Interviewer: The target is a carrier domain-containing protein from the Terrabacteria group.

Target sequence: MNAVRETVALVLGLDVSDVSASTSPETAPAWDSVRFVELVFALEDRLGFQFTFDEIARMCSVADIERALEIRSKEEPTAT

Starting minibinder: SPPELFLFLADDEPIELTEEVMQRIRSAYKEALARREEDPDYPDRPRLTFEFDGKEYVLEMELLPQ

Here is the predicted structure of the unmutated complex.
């Protein structure tokens, strides 16, 4: 159903049903610095693009990741 | 302003995750993905290496199924 939450669950070793918008390093102990980087790269591979560093720096929760993708879908400048 | 990001590895001082460091790790990750495509014996959890500021770093990452 949700590619972001499926990927988060896989990287963090969680049941996907336990992943919510509020899932973050503050609530999920497995979300450490290495797993964060792994999550970013897994998402990039699955979704087929690279996040900018500014986007990555704002990814403090699942909600932030989902927001970044929502913004991209509306405002992404693609080659014309 | 975005919060500062750090990479914590067991035997090293924290490394600031800058755009340069992220790109170096990303390059290693993408190379591992490509090697998995070519080598049926390539591990699912490879040792990735990157160099930064004169020092070589090692971390393991899972290559997710796909």
């Amino acid at each position: 159903m949700n590619a972001v939450r499926e990927t988060v669950a896989l990287v963090l070793g969680l049941d996907v049903s336990d992943v919510s918008a509020s899932t973050s390093p503050e609530t999920a102990p497995a979300w450490d610095s290495v797993r964060f980087v792994e999550l970013v790269f897994a998402l990039e591979d699955r979704l087929g693009f690279q996040f900018t560093f500014d986007e990555i720096a704002r990814m403090c929760s699942v909600a932030d990741i989902e927001r970044a993708l929502e913004i991209r879908s509306k405002e992404e400048p693609t080659a014309t | 302003s975005p919060p500062e990001l750090f990479l914590f590895l067991a035997d090293d001082e924290p490394i600031e995750l800058t755009e340069e460091v992220m790109q170096r790790i990303r390059s290693a990750y993408k190379e591992a993905l490509a090697r998995r495509e070519e080598d049926p014996d390539y591990p699912d959890r490879p040792r990735l290496t990157f160099e930064f500021d004169g020092k070589e770093y090692v971390l393991e990452m899972e290559l997710l199924p796909q």

All structures and outcomes here are computed predictions, not measurements.

The first mutant has M22→E and E62→V. Binder M22 nestles against target V37, F41, F53 and I56, while binder E62 grazes target E38. Does it gain binding?

Designer: No, predicted binding falls sharply, with no reliable pose. Placing a charge against that hydrophobic patch is a likely cause.

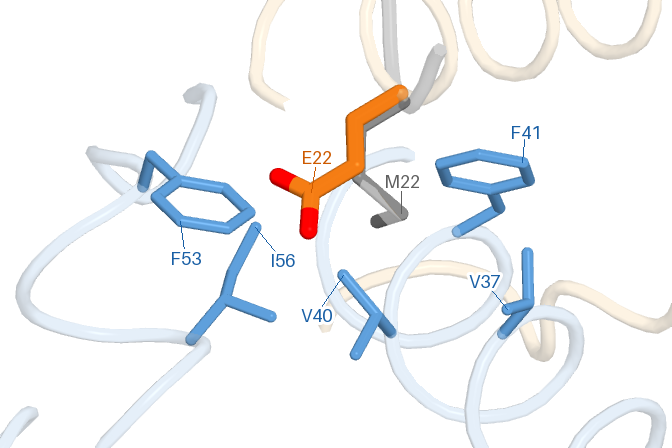
M22→E overlaid on the earlier pose, old side chain gray and new orange, with target V37, F41, F53 and I56 in blue. Throughout, dashed lines are the polar contacts of just the one model drawn; the text goes by what most predictions agree on, which may be fewer bonds.

Interviewer: Binder Y29 touches target F41, and binder L64 meets target L10 and A42. Do Y29→F and L64→E improve complementarity?

Designer: No, modelled binding is far worse. Binder F29 still touches target F41, but E64 finds no steady partner and binder L33 leaves target D45. Losing leucine's packing probably contributes.

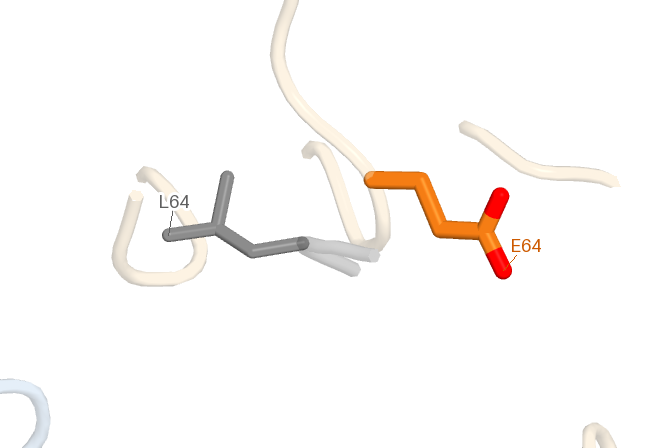
L64→E, with the old binder overlaid on the new pose and no target residue close enough to draw.

Interviewer: Next come F8→H, L17→Y, L59→R and L64→H. Binder F8's backbone hydrogen-bonds to target S33; the leucines touch target V37, V34 (barely), and L10 with A42, respectively. How does affinity compare?

Designer: It is predicted to fall far short of the start. Binder H64 reaches target L10 and V11, but the bond to target S33 disappears and nearby loop contacts thin, suggesting a loosened edge.

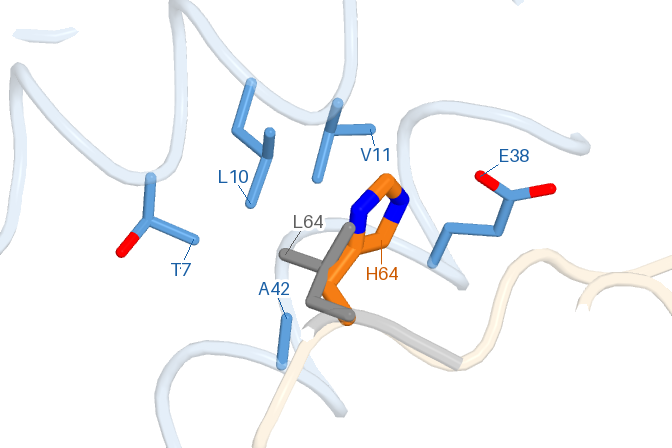
L64→H near target L10, V11 and A42.

Interviewer: Do F6→S, E19→I, M22→V and E62→H gain binding? Binder E19 touches target F53 and binder M22 covers the hydrophobic patch; the others brush target S33 and E38.

Designer: No, a large loss is predicted, without a dependable pose. Valine may be too short to replace methionine, though four swaps obscure the cause.

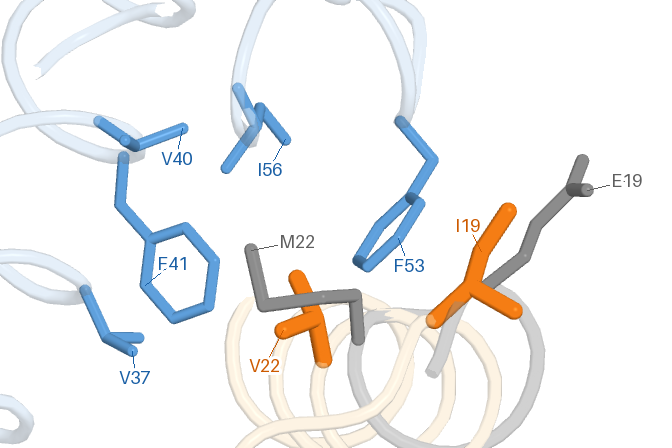
M22→V and E19→I beside target V37, F41 and F53.

Interviewer: Do F6→M, L17→I, R26→Y and E62→M improve the fit? The main contacts at stake are binder L17's with target V37 and binder R26's with target F41, Q50 and E44.

Designer: No, computed binding worsens greatly and placement becomes uncertain. Tyrosine cannot keep arginine's salt bridge to target E44, which may matter.

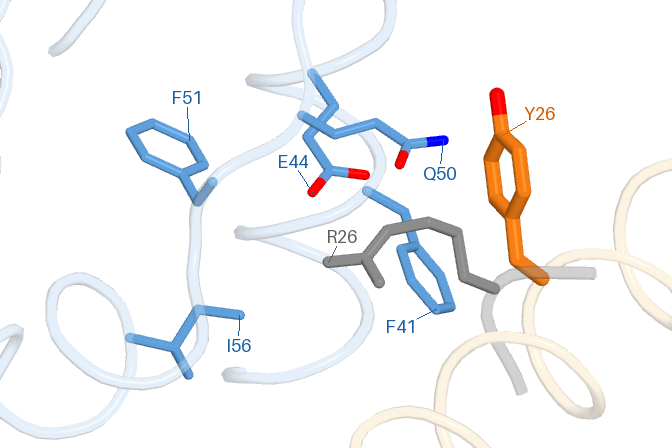
R26→Y near target F41, E44 and Q50.

Interviewer: Consider E19→A, L59→V, M61→Y and E62→R. Binder M61 lies on target V37, E38 and F41; the others touch target F53 or skim V34 and E38. How does this mutant compare?

Designer: It outperforms the start in predicted affinity, so all four swaps carry forward. Binder Y61 keeps methionine's contacts, adds packing on target V34 and hydrogen-bonds to that residue's backbone. Binder R62's backbone bonds to target E38, and binder A19 still touches target F53. The new bonds plausibly help, but no swap is isolated.

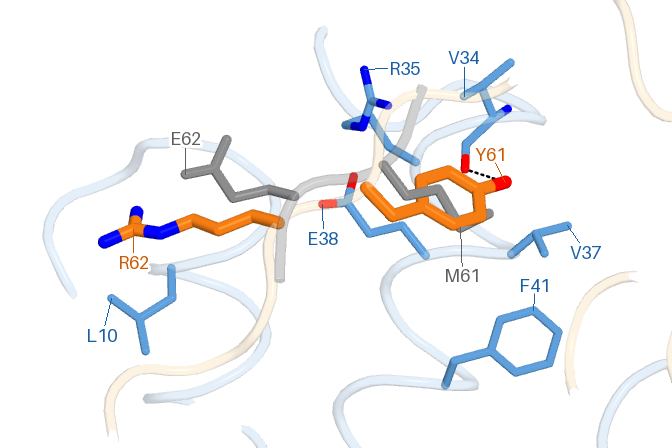
M61→Y and E62→R with target V34, V37, E38 and F41.

Interviewer: Binder L5 now rests on target F53 and A57, while binder R45 pairs with target E38 near positively charged target R35. Is L5→F with R45→Q a gain-of-binding mutant?

Designer: No, it loses heavily in predicted binding. No trustworthy pose emerges, so contacts cannot explain why.

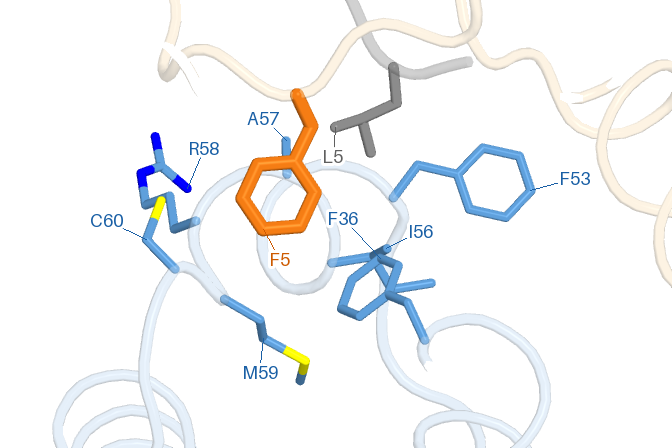
L5→F near target F53, I56 and A57.

Interviewer: Binder L7 contacts target S33 and V34, and binder L9 just reaches that valine. Do L7→I and L9→A improve complementarity?

Designer: No, expected binding is much worse, with the pose unresolved. Branching nearer the backbone and trimming a neighbour might reshape this loop.

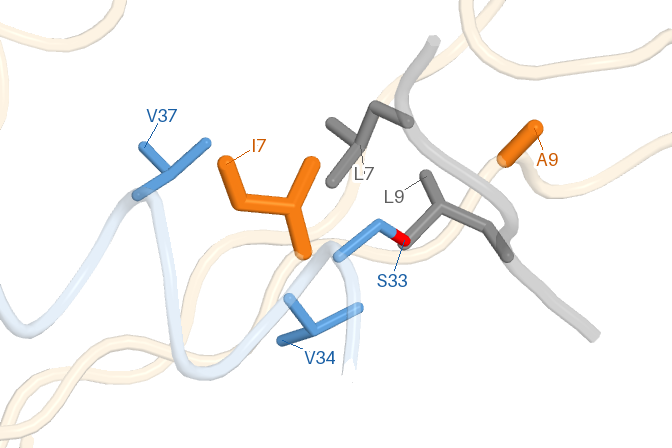
L7→I and L9→A overlaid on the earlier pose, by target S33, V34 and V37.

Interviewer: A19→G and R62→M alter the residues touching target F53 and bonding to target E38. How do they compare with the best design so far?

Designer: Predicted affinity falls far short, with no settled placement. Glycine removes a contacting methyl group and may destabilize the binder's helix.

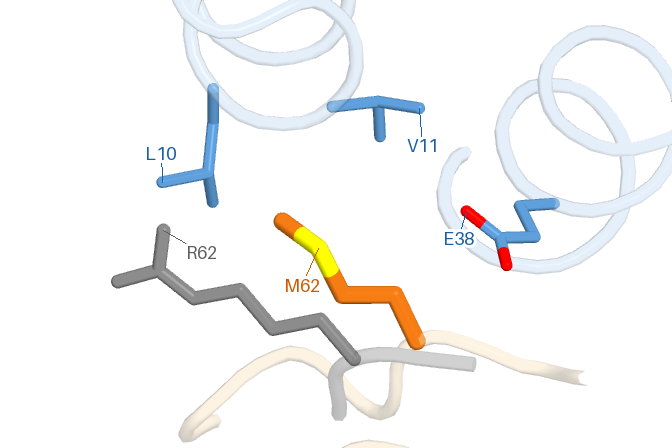
R62→M near target L10, V11 and E38.

Interviewer: Binder Y61 bonds to target V34, and binder L64 now meets target A42 and R46. Do Y61→F and L64→A gain binding?

Designer: No, modelled binding drops steeply, leaving the pose uncertain. Phenylalanine lacks the hydroxyl and alanine lacks leucine's reach; either could hurt.

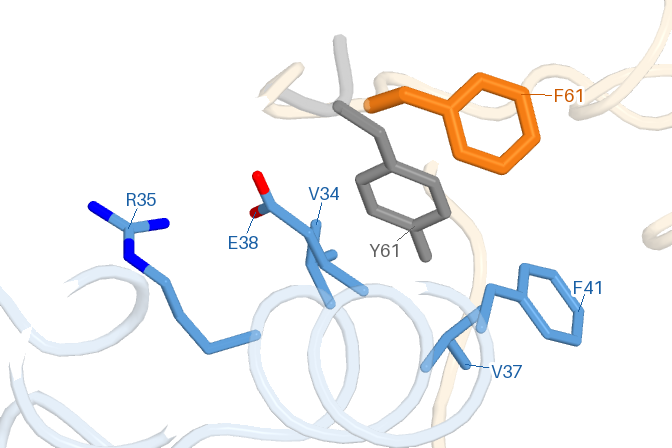
Y61→F beside target V34, V37, E38 and F41.

Interviewer: Do R26→K and Y29→F fit better? Both original residues lean on target F41, and the arginine also engages target E44 and Q50.

Designer: No, predicted binding is far weaker, without a credible pose. Charge and ring survive, so arginine's shape or tyrosine's hydroxyl may matter.

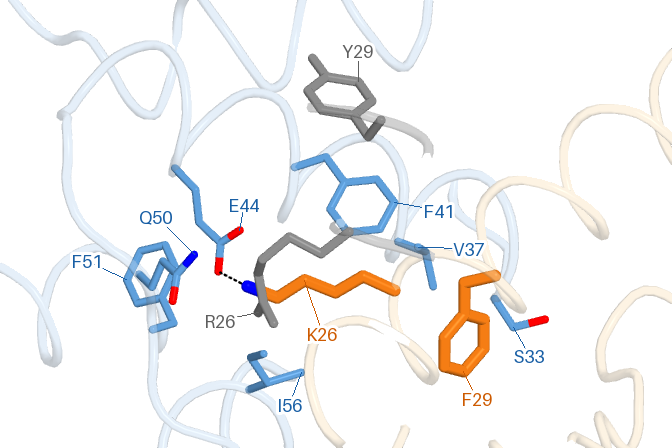
R26→K and Y29→F near target F41, E44 and Q50.

Interviewer: M22→F changes the residue on the hydrophobic patch, and L33→K the one against target D45. How does affinity compare?

Designer: It is predicted to fall short of the best design so far. Binder F22 adds target V40 and binder K33 forms a salt bridge with target D45, but binder L17 and I25 lose target V37. The rigid ring may displace its neighbours.

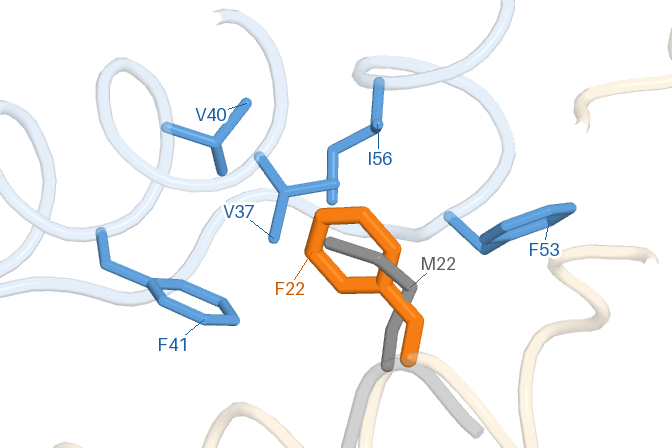
M22→F among target V37, V40, F41, F53 and I56.

Interviewer: Y61→H and L64→D replace the partners of target V34 and of target A42 and R46. Is that a gain?

Designer: No, computed binding suffers a large loss, and the pose is unreliable. Smaller, more polar side chains probably cover those surfaces poorly.

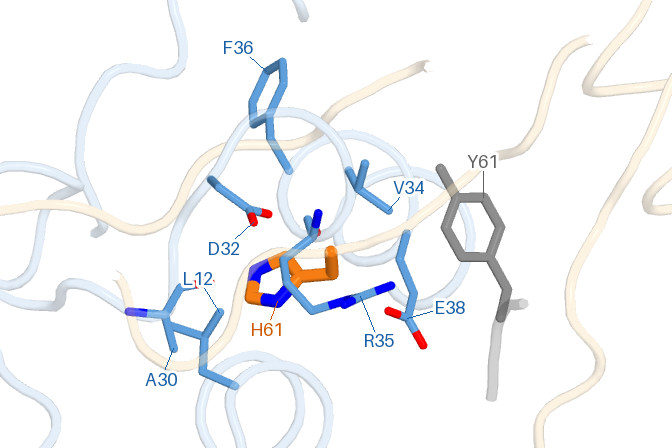
Y61→H overlaid on the earlier pose, near target V34, R35 and E38.

Interviewer: Binder L7 sits on target S33 and V34, and binder L17 on target V37. Do L7→M and L17→F improve complementarity?

Designer: No, predicted binding worsens. Binder M7 trades target S33 for V37, and binder F17 adds target F53. However, binder M22 loses target V37 and binder Y61 loses target F41, suggesting crowding.

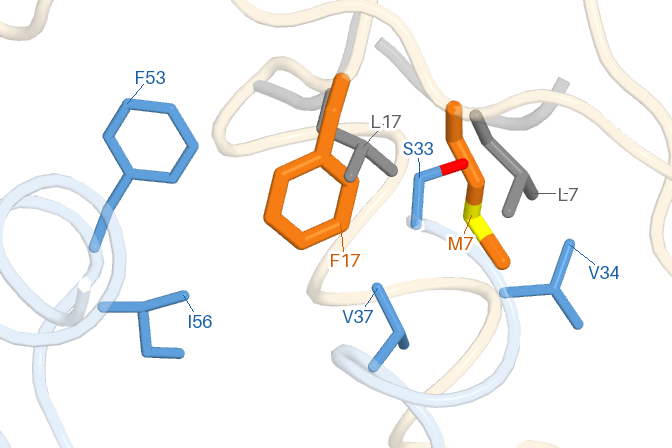
L7→M and L17→F with target S33, V34, V37 and F53.

Interviewer: How does a mutant with M22→Q, L33→I, R45→K and E60→L compare? The originals meet the target's hydrophobic patch, D45, E38 and, faintly, R35, respectively.

Designer: Its expected affinity is far below the best design so far, with no clear pose. Polar glutamine on the hydrophobic patch is one suspect.

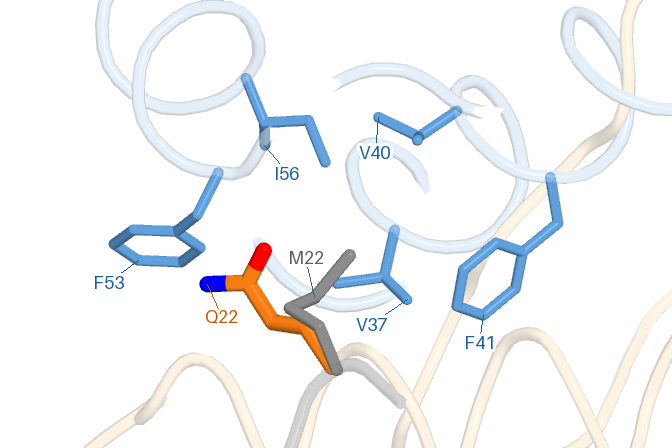
M22→Q overlaid on the earlier pose, against target V37, F41, F53 and I56.

Interviewer: Do I25→V, Y29→R, Y61→F and L64→P gain binding? The first three positions all touch target F41, and the last meets target A42 and R46.

Designer: No, a large loss is predicted. Binder R29 gains a salt bridge to target D45, but binder F61 lacks the hydrogen bond, V25 misses target V37, and binder P64 only grazes target D45. One ion pair apparently cannot compensate.

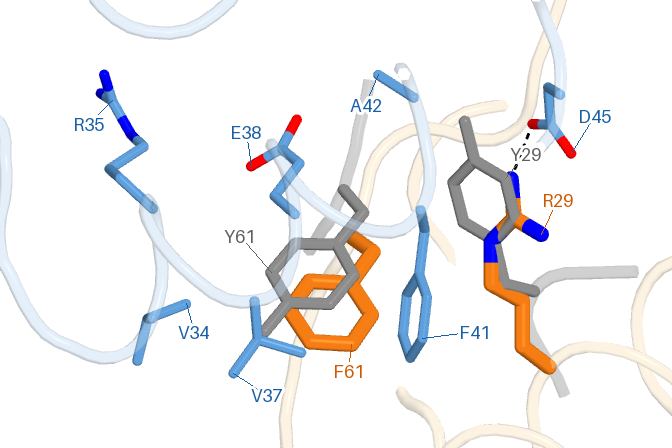
Y61→F and Y29→R with target V34, F41 and D45.

Interviewer: Do P2→V, F8→W, L17→F and R26→Q improve the fit? The originals engage target F53, S33, V37 and E44, respectively.

Designer: No, modelled binding is much poorer and placement is doubtful. Removing the charge opposite target E44 may again contribute.

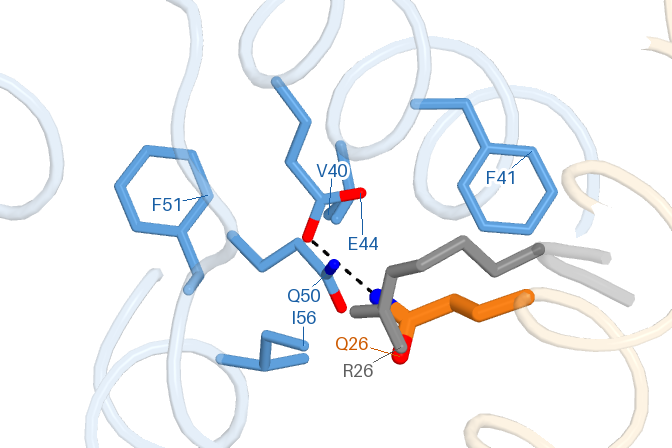
R26→Q near target F41, E44 and Q50.

Interviewer: I25→A and L64→V shorten the side chains on target V37 and F41, and on target A42 and R46. How does affinity compare?

Designer: The prediction trails the best design so far by a wide margin. Binder A25 keeps only target F41, binder V64 trades target R46 for D45, and binder P2, L5 and L7 lose contacts. Shorter side chains may shift the binder's seating.

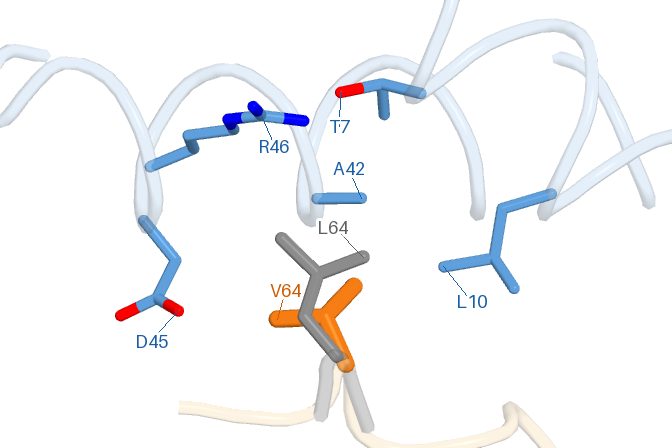
L64→V near target A42, D45 and R46.

Interviewer: Binder F8 bonds through its backbone to target S33, and binder R45 pairs with target E38 beside target R35. Do F8→R and R45→K gain binding?

Designer: Yes, predicted binding improves, and both swaps are kept. Binder R8 preserves the backbone bond, while K45 makes no steady contact and binder P2 leaves target F53. Relieving repulsion from target R35 might outweigh the lost salt bridge, but neither swap can be credited alone.

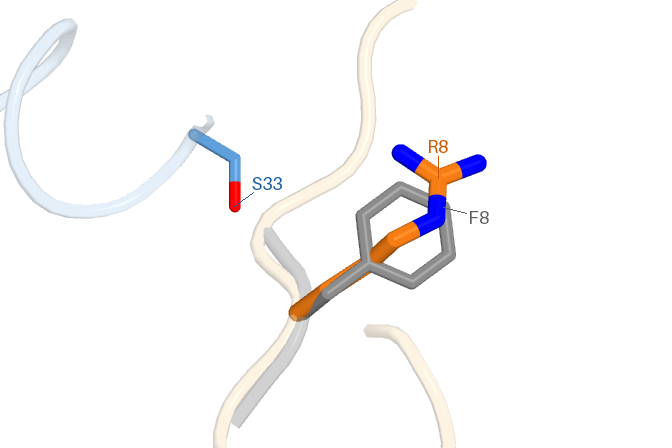
F8→R beside target S33.

Interviewer: Which design is best overall?

Designer: The one carrying F8→R, E19→A, R45→K, L59→V, M61→Y and E62→R. Its interface is confidently modelled, and its predicted binding exceeds the start's.

Final sequence: SPPELFLRLADDEPIELTAEVMQRIRSAYKEALARREEDPDYPDKPRLTFEFDGKEYVVEYRLLPQ

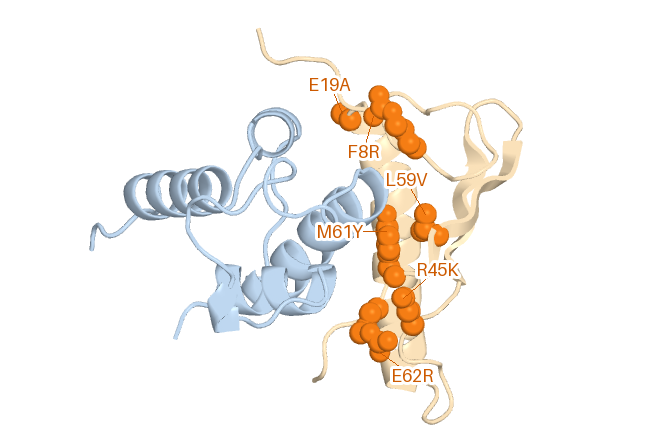
The final complex, target pale blue and binder pale orange, with side chains that differ from the start as orange spheres.

Interviewer: What does this target want from a binder?

Designer: The predictions favor closely fitted hydrophobic cover over target V37, F41, F53 and I56, supplied by the binder's flexible M22 with L17, I25 and Y29 around it. They also favor binder R26 opposite target E44, and binder Y61 for both packing and a hydrogen bond to target V34. At the edges, they prefer leucines at binder positions 7 and 64, with backbone bonds from positions 8 and 62 to target S33 and E38.

Because swaps always come in groups, these preferences are inferences. They argue against polar or shorter residues at binder positions 22 and 64, shrinking 25, larger rings at 17 or 22, and adding salt bridges at the expense of central packing.